The target was the HalOD1 output domain-containing protein from Halostella.

Target sequence: MNCLQSPNETADGDDLVVRIAERVAEADGVDPMALPPLAEVLDADLLERLLDSADTSVSVGFEYHGHTVVVCGEGEIQLK

Starting antibody Fv, with heavy (HC) and light (LC) chains each numbered sequentially: VH: EVQLVQSGAEVKKPGASVKVSCKASGYDSILLFMYWVRQAPGQGLEWIGEILASSGKTNFNEKFKSRATLTVDTSTSTAYLELSSLRSEDTAVYYCARDVDLDYWGQGTLVTVSS VL: DIQMTQSPSSLSASVGDRVTITCKASQNVDSNLAWFQQKPGKAPKGLIRSASTLRSGVPSRFSGSGSGTDFTLTISSLQPEDFATYYCQQDYNNVLTFGQGTKVEIK

Predicted structure:
């Protein structure tokens, strides 16, 4: 219930992938470098849509390292 | 811009199954959760479950878990609820609703279960 | 499961009245509480999210308050279009539960 307008972060596709890994690593108490790359977890179409969501109002949800990750418009990241 | 259009009303006998469709249109309409909620005549809202379109992961109200199946066909942007072993108390309007805040609702599908 | 109990089940009010509807959760839901409005024959419409955040396009006469187990929806000056049924909804731990509804009728 929290996929809402949120903090003013840059909606850059390259930064989004890093921010997702950092959020999940923080939740798990691990180094982000210990997580599998998103490209190994997502199929190519979903990864492309995820990267597009950083630049548009597109929202995306997926499973990553035991978390349900929701990326809202403007690059807001939430873990369910 | 997001619109959810549901299939038409159904009349079923006890013991049958029903499959309700919910077609999403508009920009990027299938990438998040699709929720299913029902409302029996004159009654309140009852959550059935939801499906995350990207993975097919489902979460159900325990009341429905043994009888409900949720699926998504991403090529047609269409979500489905199938409810089996129907009883008269399953008579209700069935709604689909999109994303975590339930911001977008379909028009509802009346399912009538009677002998 | 977390049960949501609304009070009152129904009320009669006049245009211009201040209306207060309460919702009580059987256990703590933090601020994971939303309010919906439903008119006959229509799908529900979201009003409030996260206990107190007004959704886009919702008139400012609607407000929400509370946290934990006790929540309130207030309509500061009831308008003709506000005669409807109102539902609270929680999703703490990804289990969604609606209150039984409060019908607001014209006096």
């Amino acid at each position: 219930m929290n996929c809402l307008q949120s903090p003013n972060e840059t909606a850059d596709g390259d930064d989004l992938v890093v921010r997702i890994a950092e959020r999940v690593a923080e939740a798990d108490g691990v180094d982000p470098m210990a997580l599998p790359p998103l490209a190994e977890v997502l199929d190519a179409d979903l990864l492309e849509r995820l990267l597009d969501s950083a630049d548009t109002s597109v929202s995306v949800g997926f499973e990553y390292h035991g978390h349900t990750v929701v990326v809202c418009g403007e690059g807001e990241i939430q873990l369910k | 811009e997001v619109q959810l259009v549901q299939s038409g009303a159904e009349v079923k006998k006890p013991g049958a199954s029903v499959k309700v469709s919910c077609k999403a249109s508009g920009y990027d309409s299938i990438l998040l959760f699709m929720y299913w909620v029902r409302q029996a005549p004159g009654q309140g809202l009852e959550w059935i479950g939801e499906i995350l379109a990207s993975s097919g992961k489902t979460n159900f109200n325990e009341k429905f878990k043994s009888r409900a199946t949720l699926t998504v066909d991403t090529s047609t942007s269409t979500a489905y609820l199938e409810l089996s072993s129907l009883r008269s108390e399953d008579t209700a309007v069935y709604y689909c609703a999109r994303d975590v805040d339930l911001d977008y609702w379909g028009q509802g599908t009346l399912v009538t279960v009677s002998s | 499961d977390i049960q949501m109990t609304q009070s009152p089940s129904s009320l009669s009010a006049s245009v211009g009245d201040r209306v207060t509807i309460t919702c009580k959760a059987s256990q703590n839901v933090d601020s994971n509480l939303a309010w919906f409005q439903q008119k006959p024959g229509k799908a529900p419409k979201g009003l409030i999210r996260s206990a107190s955040t007004l959704r886009s396009g919702v008139p400012s006469r609607f407000s929400g308050s509370g946290s934990g187990t006790d929540f309130t929806l207030t309509i500061s000056s009831l308008q003709p279009e506000d005669f409807a049924t109102y539902y609270c909804q929680q999703d703490y731990n990804n289990v969604l539960t609606f209150g039984q509804g409060t019908k607001v009728e014209i006096k």

All structures and binding effects described here came from computation rather than measurement.

## Trial 1: HC L31T

HC L31T, in CDR-H1, was predicted to be neutral. Neither the starting design nor this smaller, more polar variant docked reliably, so no contacts could be compared. The starting design remained the template.

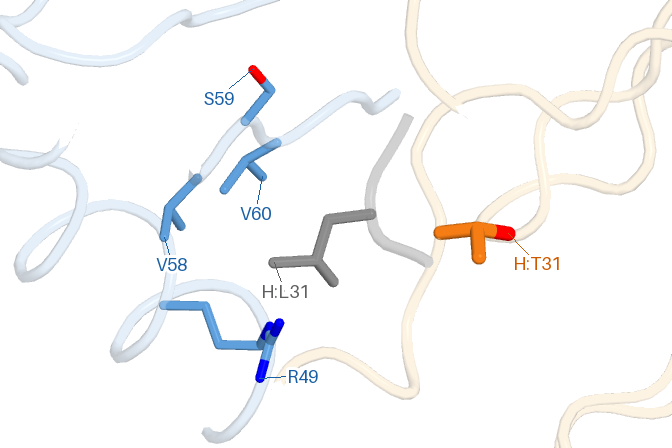
HC L31T near target Arg49, Val58, Ser59 and Val60, with the old side chain in gray, the new one in orange and target residues in blue. Only one of the repeated predictions is pictured each time, with dashes for its possible hydrogen bonds; the text follows the consensus of the predictions, so the two can differ.

## Trial 2: HC S55R

HC S55R, in CDR-H2, was expected to reduce affinity and was not kept. It replaced a small hydroxyl side chain with a long cationic one, but placement on the target remained too uncertain to explain the result.

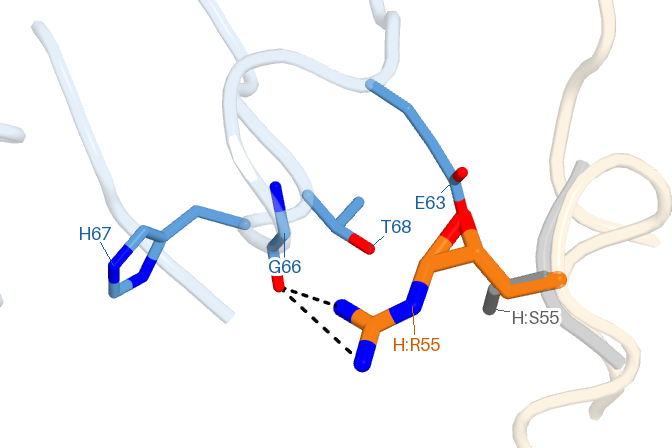
HC S55R near target Glu63, His67 and Thr68, with the old binder overlaid on the new pose.

## Trial 3: HC L52G

With HC L52G, also in CDR-H2, the modelled interaction got weaker. Glycine removes a hydrophobic side chain and loosens the backbone, though without a dependable pose neither effect could be blamed. Leu52 was retained.

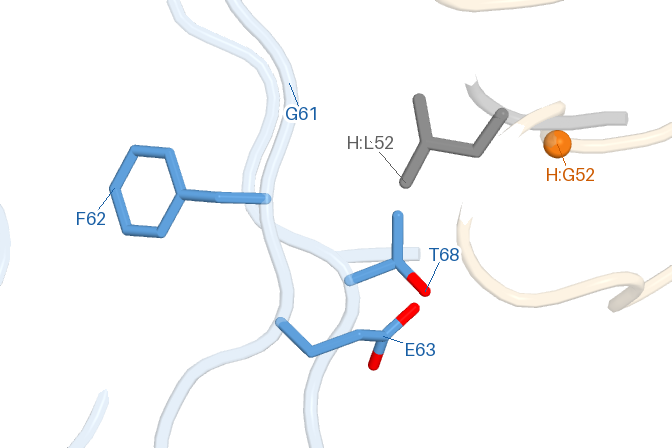
HC L52G near target Gly61, Phe62, Glu63 and Thr68.

## Trial 4: LC N32Y+S50G+R55Q

LC N32Y+S50G+R55Q was predicted to improve binding and became the template. A defined pose emerged, in which LC Tyr32 (CDR-L1) packed against target Asn2, Leu4 and Gln78, and hydrogen-bonded to Asn2 through its backbone and to Glu76. In CDR-L2, Gly50 only grazed target Asn2 to Leu4, and Gln55 made no lasting contact. Tyrosine's ring and hydroxyl plausibly suited this mixed apolar and polar patch, but no mutation was tested alone.

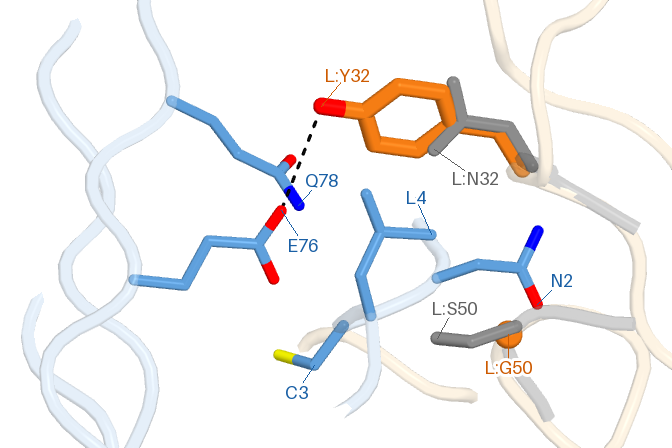
LC N32Y+S50G near target Asn2, Leu4, Glu76 and Gln78, with the old binder overlaid on the new pose.

## Trial 5: HC Y35E

HC Y35E, in CDR-H1, left predicted affinity essentially unchanged and was not adopted. Tyr35 had only brushed target Met1, and glutamate made no steady contact. Elsewhere, HC Leu31 gained a backbone hydrogen bond to target Gly61, while HC Lys57 lost its salt bridge to target Glu63. Such changes may have offset one another.

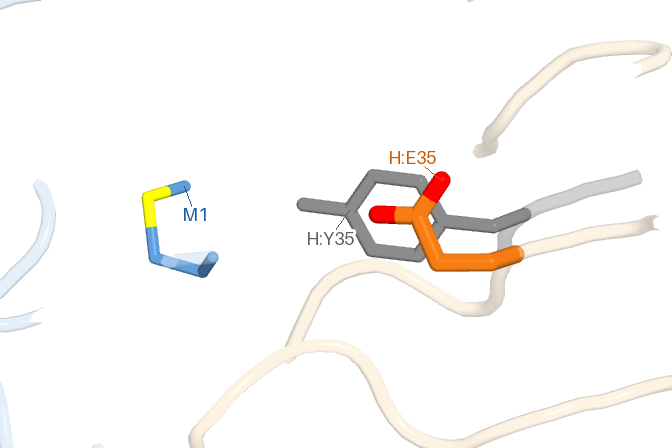
HC Y35E near target Met1.

## Trial 6: HC Y35R + LC A34N

HC Y35R + LC A34N was predicted to be deleterious and was discarded. The pose became unreliable. Previously, HC Tyr35 had lain at the edge of target Met1, and the backbone of LC Ala34 (CDR-L1) had hydrogen-bonded to target Asn2. The added charge or bulk may have disturbed the fit around the target's N-terminus.

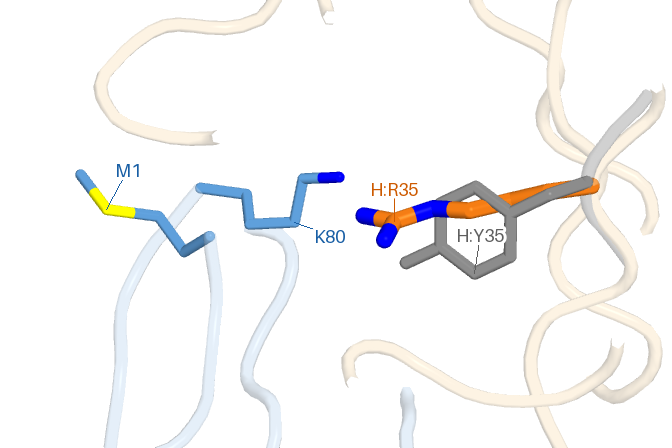
HC Y35R near target Met1 and Lys80.

## Trial 7: HC D28H+F33N + LC Y32W

HC D28H+F33N + LC Y32W was expected to reduce affinity sharply, and the template stood. No dependable pose remained. In CDR-H1, Asp28 had formed a salt bridge with target Arg49, and Phe33 had packed against target Met1 and Val70. LC Tyr32 had hydrogen-bonded to target Glu76. Removing a charge, an apolar ring and a hydroxyl together left their separate costs unresolved.

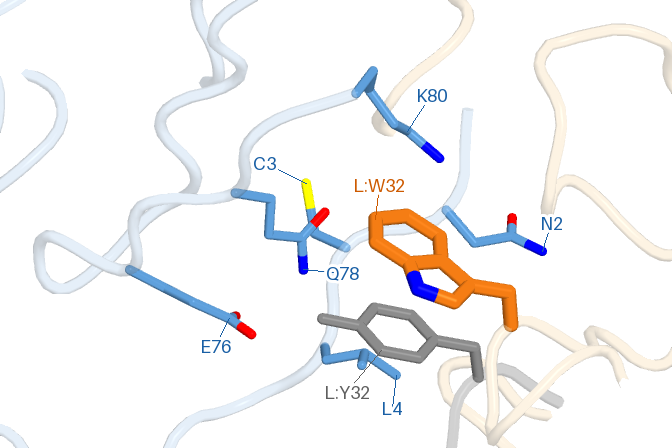
LC Y32W near target Asn2, Leu4, Glu76 and Gln78.

## Trial 8: HC L31W+L32H

With HC L31W+L32H, predicted affinity was much higher, and this variant became the template. Leu31 had made no stable contact, whereas Trp31 packed against target Leu46 and Phe62, hydrogen-bonded to Asp45 and formed a backbone-to-backbone hydrogen bond with Gly61. His32 gave up leucine's packing on target Ser59 and Val60 and only skimmed Gly61. The salt bridge from HC Asp28 to target Arg49 was also lost.

The large indole probably contributed by covering hydrophobic surface between the target's helix and strand, although its effect was not separated from that of His32.

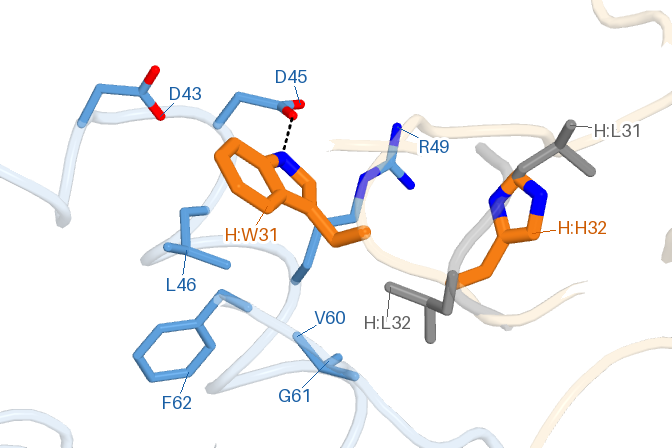
HC L31W+L32H near target Asp45, Leu46, Val60, Gly61 and Phe62, with the old binder overlaid on the new pose.

## Trial 9: HC S29L+Y35H+K57S

HC S29L+Y35H+K57S was predicted to impair binding severely and was rejected. In CDR-H2, Lys57 had formed a salt bridge with target Glu63 and a hydrogen bond with Thr68, both of which serine scarcely reached. In CDR-H1, Leu29 lost serine's packing on target Arg49, and His35 lost a marginal contact with target Lys80. HC Asp28 also approached the like-charged target Asp45. Shortening residue 57 may have been one of several costs.

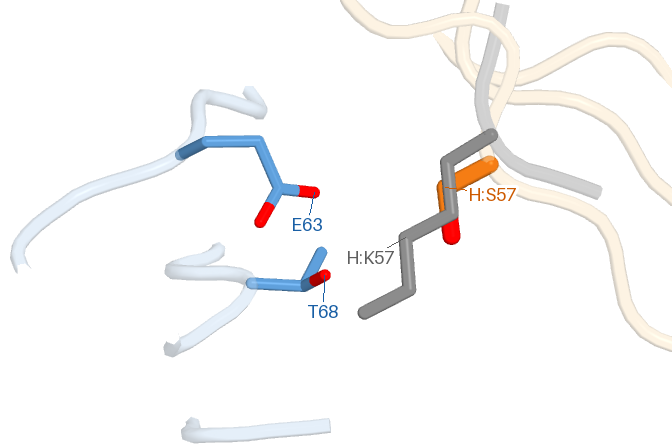
HC K57S near target Glu63 and Thr68.

## Trial 10: HC D99R + LC G50S

The modelled interaction got much weaker with HC D99R + LC G50S, which was not carried forward. Asp99 (CDR-H3) had lightly touched target Val58 and Ser59, whereas arginine brought a positive charge close to target Lys80. Restoring LC Ser50 removed faint contacts with target Asn2 to Leu4. The pose shifted, and HC Val100 lost its packing on target Val70. Charge repulsion was a plausible but unproven cause.

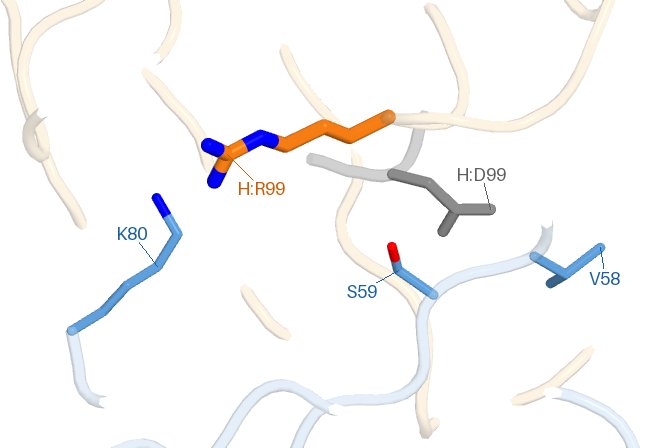
HC D99R near target Val58, Ser59 and Lys80.

## Trial 11: HC K57Y+D101T

HC K57Y+D101T was predicted to be neutral, so the template was unchanged. Tyr57 exchanged lysine's bonds to target Glu63 and Thr68 for packing on Thr68 and Lys80. In CDR-H3, Thr101 packed on target Ser57, replacing aspartate's contacts with Asn2 and Cys3. HC His32 and Ser54 gained hydrogen bonds to the backbone of target Ser59 and Gly61, respectively. The Glu63 salt bridge thus appeared dispensable when other contacts compensated.

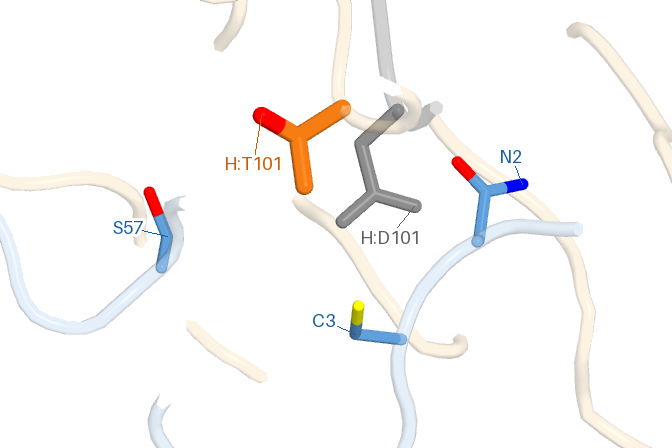
HC D101T near target Asn2, Cys3 and Ser57.

## Trial 12: HC S29Y+F33R+K57T

Predicted affinity was far lower with HC S29Y+F33R+K57T, which was dropped. The binder adopted a different pose. Phe33 had packed against target Thr68, Val70 and Lys80, but Arg33 instead contacted Asn2 and Leu4 and formed a salt bridge with Glu76. Thr57 left target Glu63 and Thr68 for Leu4, and Tyr29 lost the contact with target Arg49. The new salt bridge apparently could not make up for the disrupted arrangement on the target's strands.

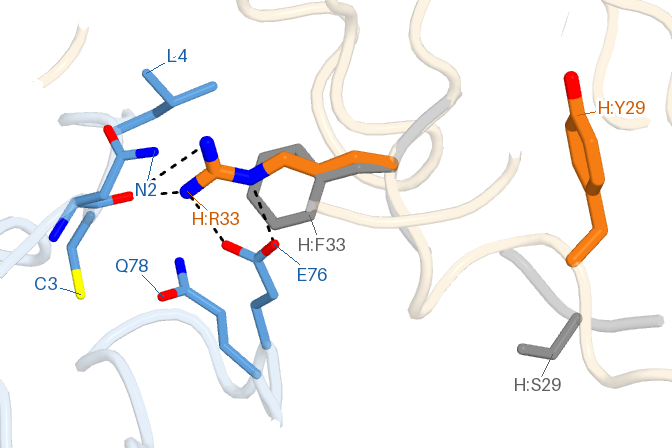
HC F33R+S29Y with target Asn2, Leu4, Glu76 and Gln78, and the old binder overlaid on the new pose.

## Trial 13: HC S29I + LC L33Q

HC S29I + LC L33Q was predicted to be beneficial and became the template. The mutated residues' own contacts did not explain this: Ile29 lost serine's packing on target Arg49, and Gln33 (CDR-L1), like leucine, only grazed target Asn2. The effect may have been indirect, since HC His32 gained a hydrogen bond to the target Ser59 backbone and HC Tyr35 gained one to target Lys80.

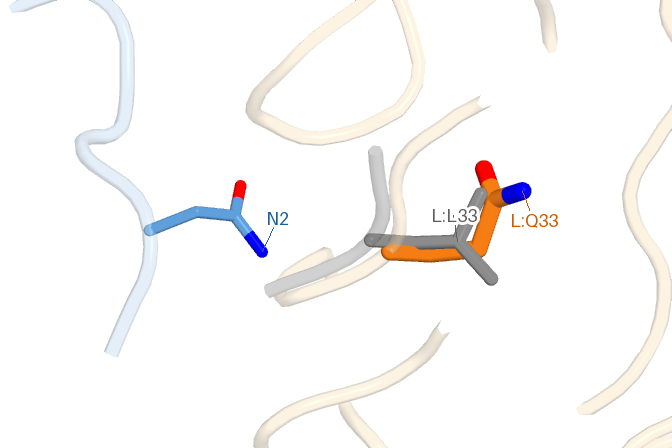
LC L33Q near target Asn2.

## Trial 14: LC Y32I+T53H

LC Y32I+T53H was expected to reduce affinity and was not retained. Ile32 preserved packing on target Met1 and Leu4 but could not hydrogen-bond to Glu76. His53 (CDR-L2) turned a slight contact with target Gln5 into a hydrogen bond. Meanwhile, LC Arg49 lost its salt bridge to target Glu74, and LC Asp91 shifted a hydrogen bond from the target Asn2 backbone to that of Met1. These rearrangements may have outweighed the new bond.

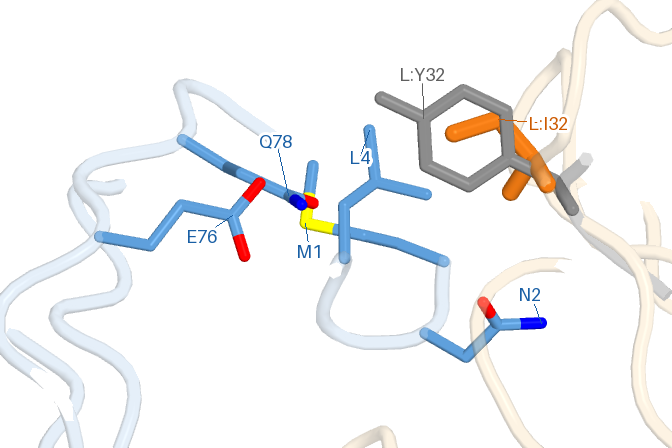
LC Y32I near target Met1, Asn2, Leu4 and Glu76.

## Trial 15: HC D103N

HC D103N, in CDR-H3, was expected to enhance affinity and was kept. Aspartate had made no persistent contact, whereas asparagine hydrogen-bonded to both the backbone and side chain of target Ser57. Its neutral amide can donate hydrogen bonds, which probably suited this loop better than a carboxylate. HC Asp99 also gained a hydrogen bond to the target Ser59 backbone, and LC Arg49 gained one to target Thr56. LC Tyr32 lost its bond to target Glu76, suggesting that bond was not essential.

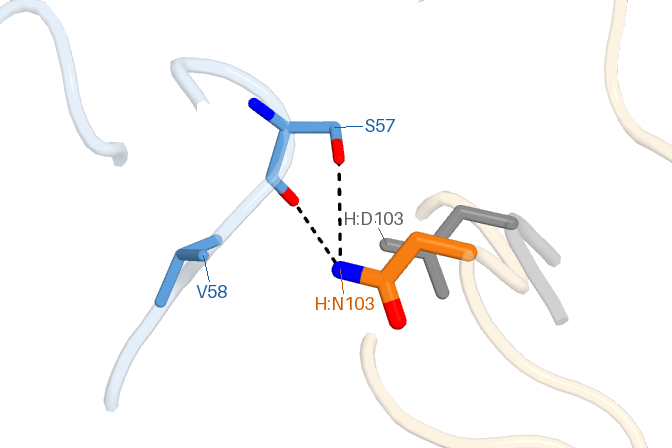
HC D103N near target Ser57 and Val58.

## Final design and target preferences

The best design combined HC S29I+L31W+L32H+D103N with LC N32Y+L33Q+S50G+R55Q. It had a confidently modelled interface and much higher predicted affinity than the starting design.

Final sequence: VH: EVQLVQSGAEVKKPGASVKVSCKASGYDIIWHFMYWVRQAPGQGLEWIGEILASSGKTNFNEKFKSRATLTVDTSTSTAYLELSSLRSEDTAVYYCARDVDLNYWGQGTLVTVSS VL: DIQMTQSPSSLSASVGDRVTITCKASQNVDSYQAWFQQKPGKAPKGLIRGASTLQSGVPSRFSGSGSGTDFTLTISSLQPEDFATYYCQQDYNNVLTFGQGTKVEIK

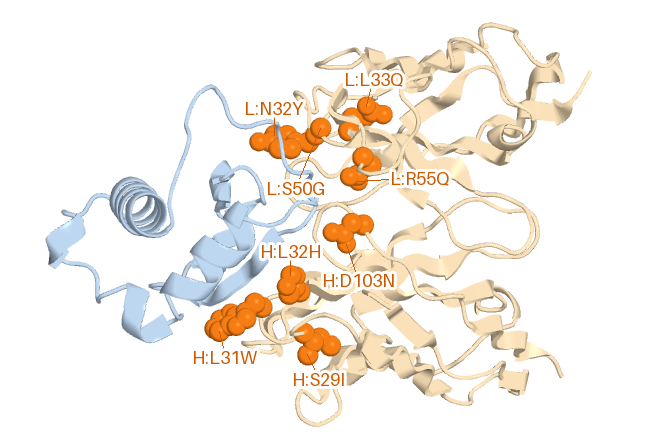
The final complex, with the target in pale blue, the binder in pale orange and side chains that differ from the start as orange spheres.

The predictions favored a large aromatic at HC 31, where tryptophan covered target Leu42, Leu46, Val60 and Phe62 and paired with the Gly61 backbone. Beside it, HC Phe33 and Leu52 supplied apolar packing on the strands. Polar residues suited the nearby backbone, with HC His32 and Asp99 bonding to target Ser59 and a neutral amide at HC 103 bonding to target Ser57.

At the target's N-terminus, the models favored packing from LC Tyr32 and HC Val100, with hydrogen bonds from LC Gln89, Asp91 and Asn94 and HC Asp101. Complementary charges completed the interface: HC Glu50 with target Lys80, LC Arg49 with target Glu74, and HC Lys57 with target Glu63, although tyrosine at HC 57 was tolerated alongside D101T.

The predictions disfavored glycine at HC 52 and arginine at HC 55 in the starting design. On evidence from combined mutations only, they also argued against arginine at HC 35 or 99, polar replacements for HC Phe33, short side chains at HC 57, and tryptophan or isoleucine in place of LC Tyr32.